Side-chain replacements in a nanobody against an ascorbate-specific EIIA protein

Our target is the EIIA component of the ascorbate-specific PTS system from Actinomycetes: MSADIDELLPDAAVNLDIAAKDWRDAIRLAGDALREAGFTTDEYTDQMIETVEKMGPYIVIAPGLALAHSRPSAAVLKSGLSWVRLSTPVEFGNAANDPVSLVIGLAGHDESEHIGVMAAVAAALSNPVKTKELAQAKNAEEIRAILKS

Our starting binder is a nanobody of 125 residues: QVQLQESGGGLVQAGGSLRLSCTTSGFTFLILVVSWFRQAPGEEREFVGAIGGISGTTDYADSVKGRFTISRDNAKNTFYLQMNSLKTEDTAVYYCAANLIGRPGNPRKDRAGYWGQGTQVTVSS

Predicted structure:
Amino acid sequence: MSADIDELLPDAAVNLDIAAKDWRDAIRLAGDALREAGFTTDEYTDQMIETVEKMGPYIVIAPGLALAHSRPSAAVLKSGLSWVRLSTPVEFGNAANDPVSLVIGLAGHDESEHIGVMAAVAAALSNPVKTKELAQAKNAEEIRAILKS
Amino acid sequence: QVQLQESGGGLVQAGGSLRLSCTTSGFTFLILVVSWFRQAPGEEREFVGAIGGISGTTDYADSVKGRFTISRDNAKNTFYLQMNSLKTEDTAVYYCAANLIGRPGNPRKDRAGYWGQGTQVTVSS
């Protein structure tokens, strides 16, 4: 991983077993986690919601998994991730992959910063052992450890 | 960087079939969606359909539903547009385009993604 996961996914960016009433609320939770971690301003959360409205079902990239992000903008202060595991899965409009139980927020300074981070996340999420461990993780430290292994 | 290249265009009689290919290269794991567009002479470019690069979810313009099918072959980094029951009004240059994770947008209307150079489809009566 070209960037340190401890810096990209701090404790403030992780919320586990949290309720969202719909997809818009789920995206706001992911955006709020990015802001709390110091990665973005509130504007980025609004930009992410707009992106989901435009992309529709394609923001749900795998069964149960949405990738909340937007284009780089002045609202991105530092590159980073958020990790929101939902207590009640929500519908995003992707018949094949809904409902969503995990929202990963992604903020990057430019389009190229997403490559290394997304490669690392994709590698972890394509491994069934790691996916099961991540679903059972109890805190941010465990999530980071699984992503590092 | 992602690159796209269309192939498979040509001349076909009305009622016939043709399959177009969109071969992708570069950081293909970043592709969120591949869209097909077409442009007839003197007309605006119009959406034909889309398929999620990761999700596999498909979407079609009303004018082609039931006649066109979009698919993918991840091992070959290739997306296909199968065109059946072709009509003369399907004559156009067909383009594939991609939205990447770092460049999301509306796949039905996005003008800022990565584009192929296009392939001509001509449907004769």

Residues are numbered sequentially along each chain, not by an antibody scheme. Every structure and every effect described here comes from a computed prediction, and nothing is measured.

Let us look at the site. In the binder's CDR1, F27 and L30 rest on target I115, F29 on target A119, L32 on target M55 and V33 on target Y58. CDR2 reaches target P57, I61 and N94. CDR3 lies across the helical residues T51, M55 and Y58 of the target and its loop from H69 to R71, and extends to target L67, E111 and M118. Each candidate is made from the best design so far, which we call the template.

We begin with D59M, R103V and P107Y together, and the candidate is predicted to bind far worse. In the template, binder D59 grazes target Y58, R103 forms a salt bridge with target E111, and P107 sits against target M55 and Y58. Valine cannot keep the bridge, and tyrosine may be too bulky, but the candidate has no reliable pose and we cannot divide the blame.

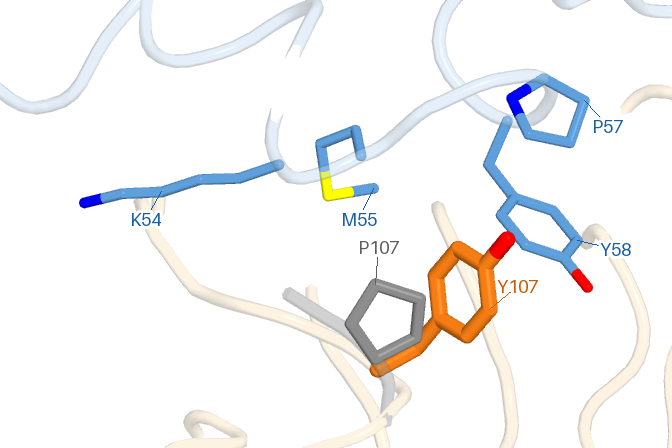
P107Y laid onto the template's pose, with the old side chain in gray, the new one in orange, and target K54, M55, P57 and Y58 in blue. In every panel, a dashed line is a polar contact in that particular model; some don't hold up in repeat predictions, and the text doesn't count them.

T57D, in CDR2, gives a poorer predicted binder. The threonine leans on target P57 and hydrogen-bonds to target N94. The new complex is uncertain, but aspartate lacks both the methyl and the hydroxyl group, and may serve neither role.

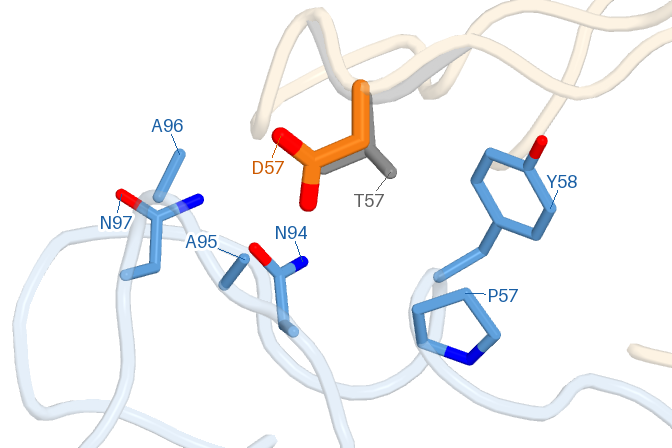
T57D laid onto the template's pose, near target P57, Y58 and N94.

Now take P107L alone, which ranks far lower. The compact proline ring fits against target M55 and Y58, whereas the leucine variant cannot be placed with confidence. Being hydrophobic is apparently not enough, and proline's size or its restraint on the backbone probably matters.

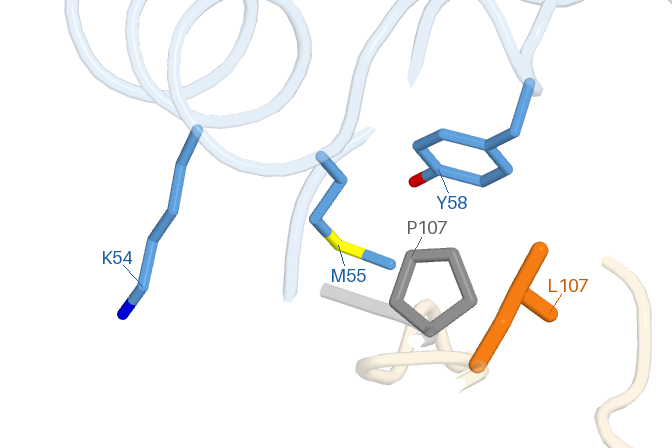
P107L beside target K54, M55 and Y58.

With R111E in the binder's CDR3, the modelled interaction gets stronger. The arginine has no consistent partner, while the glutamate brushes target K54 and R71. Both are positive, so the likely benefit is an exchange of repulsion for attraction at the edge of the site. This candidate becomes the template.

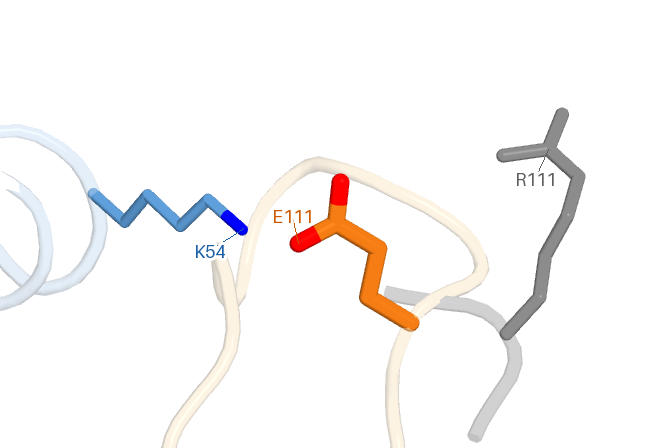
The binder's R111E replacement with target K54.

G105N is computed to be unfavorable. The glycine only skims target M55 and R71. Asparagine adds a hydrogen bond to target R71, and the backbone of binder G102 gains one to target H69, but binder P104 loses its backbone hydrogen bond to target R71. The new bonds seemingly do not pay for disturbing the loop.

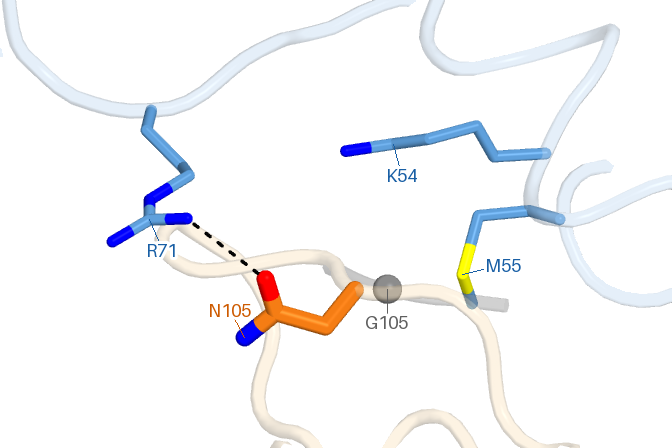
G105N with target K54, M55 and R71.

Combining L32V, N99V and P104E makes a much poorer predicted binder. In the template, L32 rests on target M55 and N99 lightly touches it. Binder P104 nestles among target T51, M55, H69, S70 and R71. No dependable pose emerges afterward. A charge in that enclosed spot is a plausible cause, though the two valines may contribute.

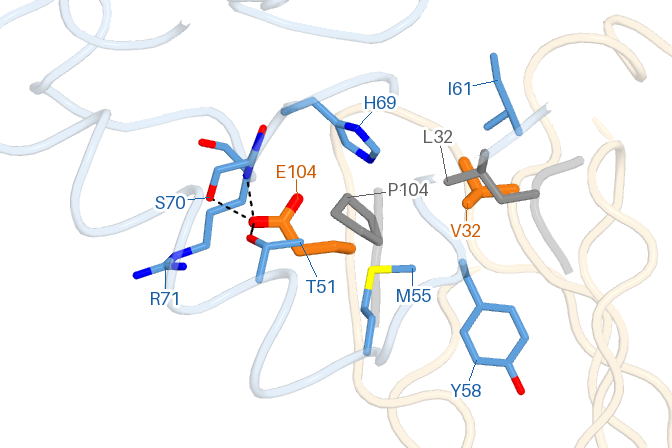
P104E and L32V among target T51, M55, Y58, H69 and R71.

The candidate carrying G102N, R103D and G105Y ranks lower. Its contacts look attractive: binder R103 lies near the like charge of target R71, and aspartate turns this into a salt bridge. Where the glycines make only glancing contact, N102 meets target E111 and Y105 meets target R71, while binder L32 also reaches target I61. Yet the backbone bond from binder P104 to target R71 disappears again, which may outweigh these gains.

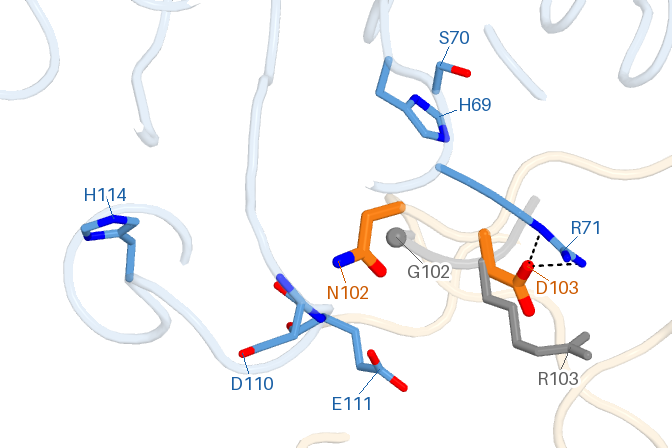
G102N and R103D near target H69, R71, E111 and H114.

G102P by itself is predicted to bind far worse. The glycine passes lightly over target H69, R71, P72, E111 and H114, and with proline the binder's position is unresolved. Perhaps the loop needs a backbone shape here that proline cannot adopt.

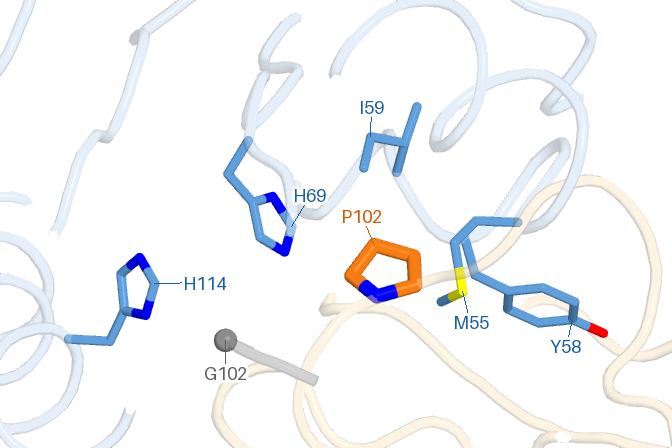
G102P laid onto the template's pose, with target M55, Y58, H69 and H114.

At the same position, G102Q makes the modelled interaction much weaker. Glycine's light contacts around target H69 again give way to an uncertain complex. Since glutamine is flexible, rigidity cannot be the whole story, and there may be little room for a side chain.

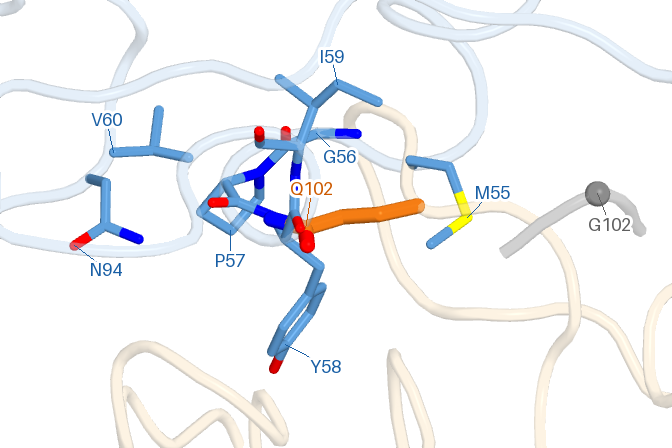
G102Q laid onto the template's pose, with target M55, P57, Y58 and N94.

S55F, T57L and P104Y together are computed to be strongly unfavorable. Binder S55 originally skirts target Y58, V60, I61, N94 and N97. Leucine cannot reproduce the threonine side chain's hydrogen bonding near target N94, and tyrosine may overfill the proline's niche between target M55 and H69. Without a trustworthy pose, we cannot single out one replacement.

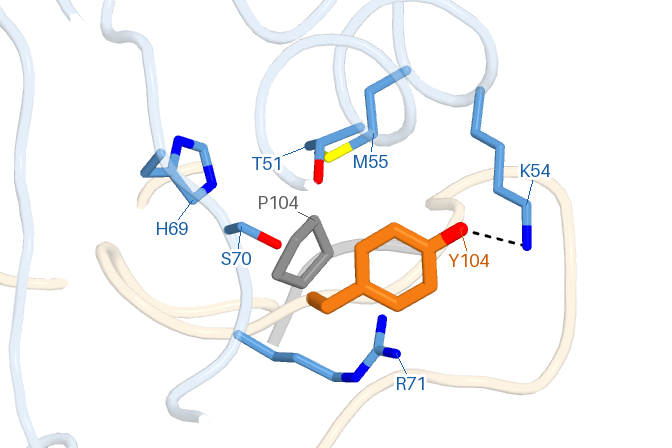
P104Y among target T51, M55, H69, S70 and R71.

In CDR1, V33M ranks lower. Valine packs against target Y58, but methionine, although longer, hardly reaches it. Binder L32 gains contact with target I61, while T57 loses its hydrogen bond to target N94 and P107 loses its packing on target M55. The short, branched side chain may help seat the neighboring loops.

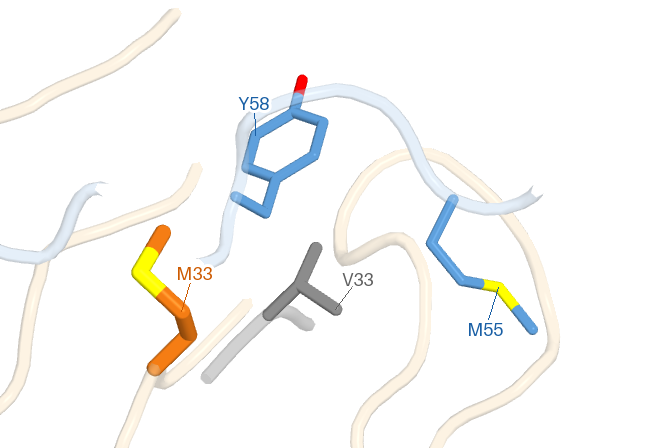
V33M beside target M55 and Y58.

Y114N leaves predicted binding about the same. The binder's tyrosine only grazes target E111, and asparagine has no lasting contact, so there seems little to lose. We keep the template, with its tyrosine.

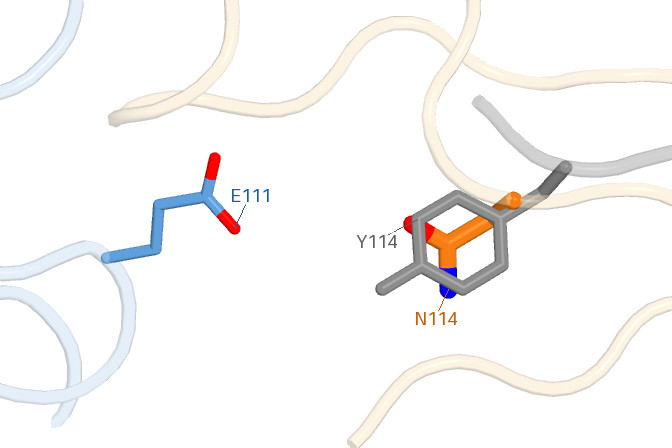
The binder's Y114N replacement with target E111.

With I101F, the candidate is a far poorer predicted binder. The isoleucine rests on L67, in a strand of the target, and the phenylalanine variant finds no convincing placement. Both are hydrophobic, so the difficulty is probably the size and shape of the ring.

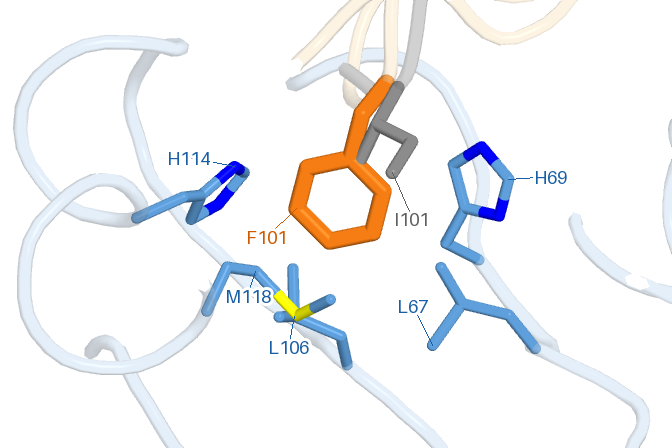
I101F among target L67, H69, L106, H114 and M118.

G102E ranks far lower. The glycine lies close to target E111, and the glutamate variant has no reliable pose. Charge repulsion could contribute, but neutral glutamine and proline also fare very poorly, so limited space or backbone geometry is the more general explanation.

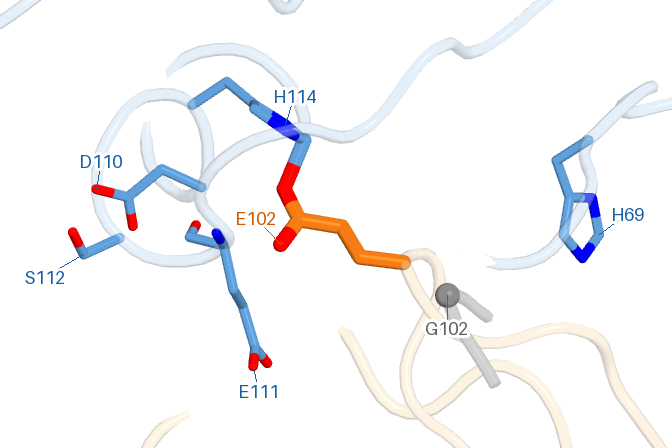
G102E near target H69, D110, E111 and H114.

The candidate with V33A, P104R and N106P is computed to be strongly unfavorable. In the template, binder V33 rests on target Y58, P104 fills its niche by target M55 and H69, and N106 grazes target K54. The new complex is uncertain. Alanine may be too short, arginine too large and too close to target R71, or the added proline too restrictive.

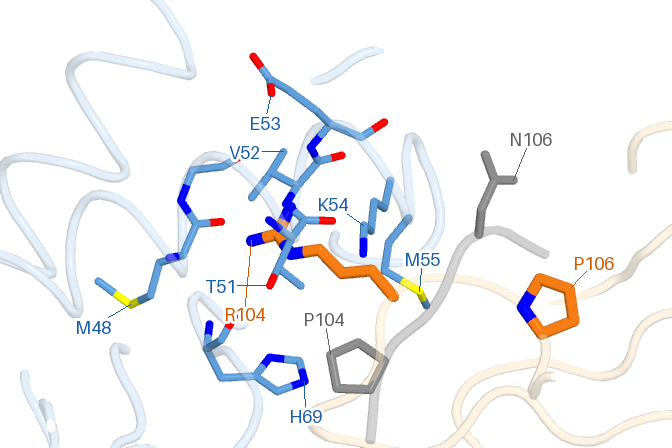
P104R and N106P laid onto the template's pose, near target T51, K54, M55 and H69.

I54F, N99D and A112P together give a candidate that is predicted to bind far better. Binder F54 lies on target I61, as the isoleucine does, but offers a broader surface. D99 packs against target M55, which the asparagine only brushes. Binder position 112 has no steady contact before or after, so proline may act by shaping CDR3. The backbone of binder G102 also gains a hydrogen bond to target H69, although G105N shows that this bond does not ensure a gain. No candidate separates the three replacements, and all are carried forward in the new template.

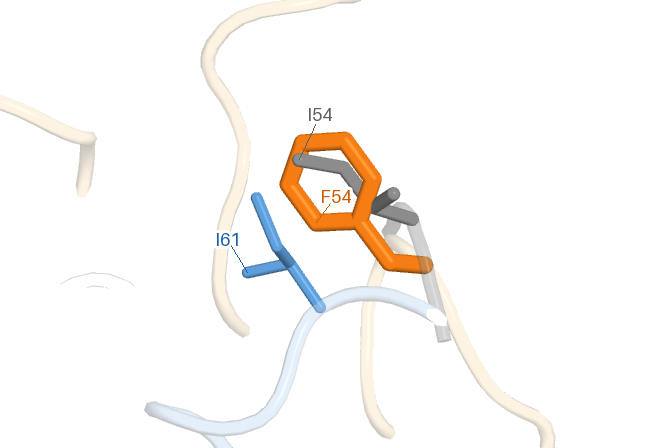
I54F beside target I61.

The best design overall carries I54F, N99D, R111E and A112P, and ranks far higher than the start, with a confidently predicted interface: QVQLQESGGGLVQAGGSLRLSCTTSGFTFLILVVSWFRQAPGEEREFVGAIGGFSGTTDYADSVKGRFTISRDNAKNTFYLQMNSLKTEDTAVYYCAADLIGRPGNPRKDEPGYWGQGTQVTVSS

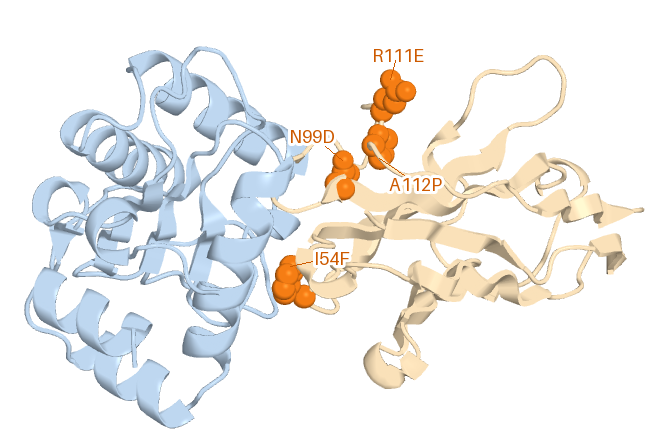
The whole final complex, with the target in pale blue, the binder in pale orange and the side chains that differ from the start as orange spheres.

So what does this target want from a binder? The predictions favor a compact CDR3, with isoleucine at 101 on target L67 and M118, proline at 104 between target M55 and H69 with its backbone bonded to target R71, and proline at 107 on target M55 and Y58. They prefer glycine at binder positions 102 and 105. Around this core, they favor valine at 33 on target Y58, threonine at 57 bonded to target N94, and glutamate over arginine at binder 111, near target K54 and R71. Binder F54, D99 and P112 are favored as a set. The hydrophobic F27, F29 and L30 of the binder cover target I115 and A119, though no candidate tests them. The predictions argue against adding bulk or charge at the CDR3 glycines and prolines that touch the target, and against new side-chain contacts that come at the cost of the backbone bond to target R71.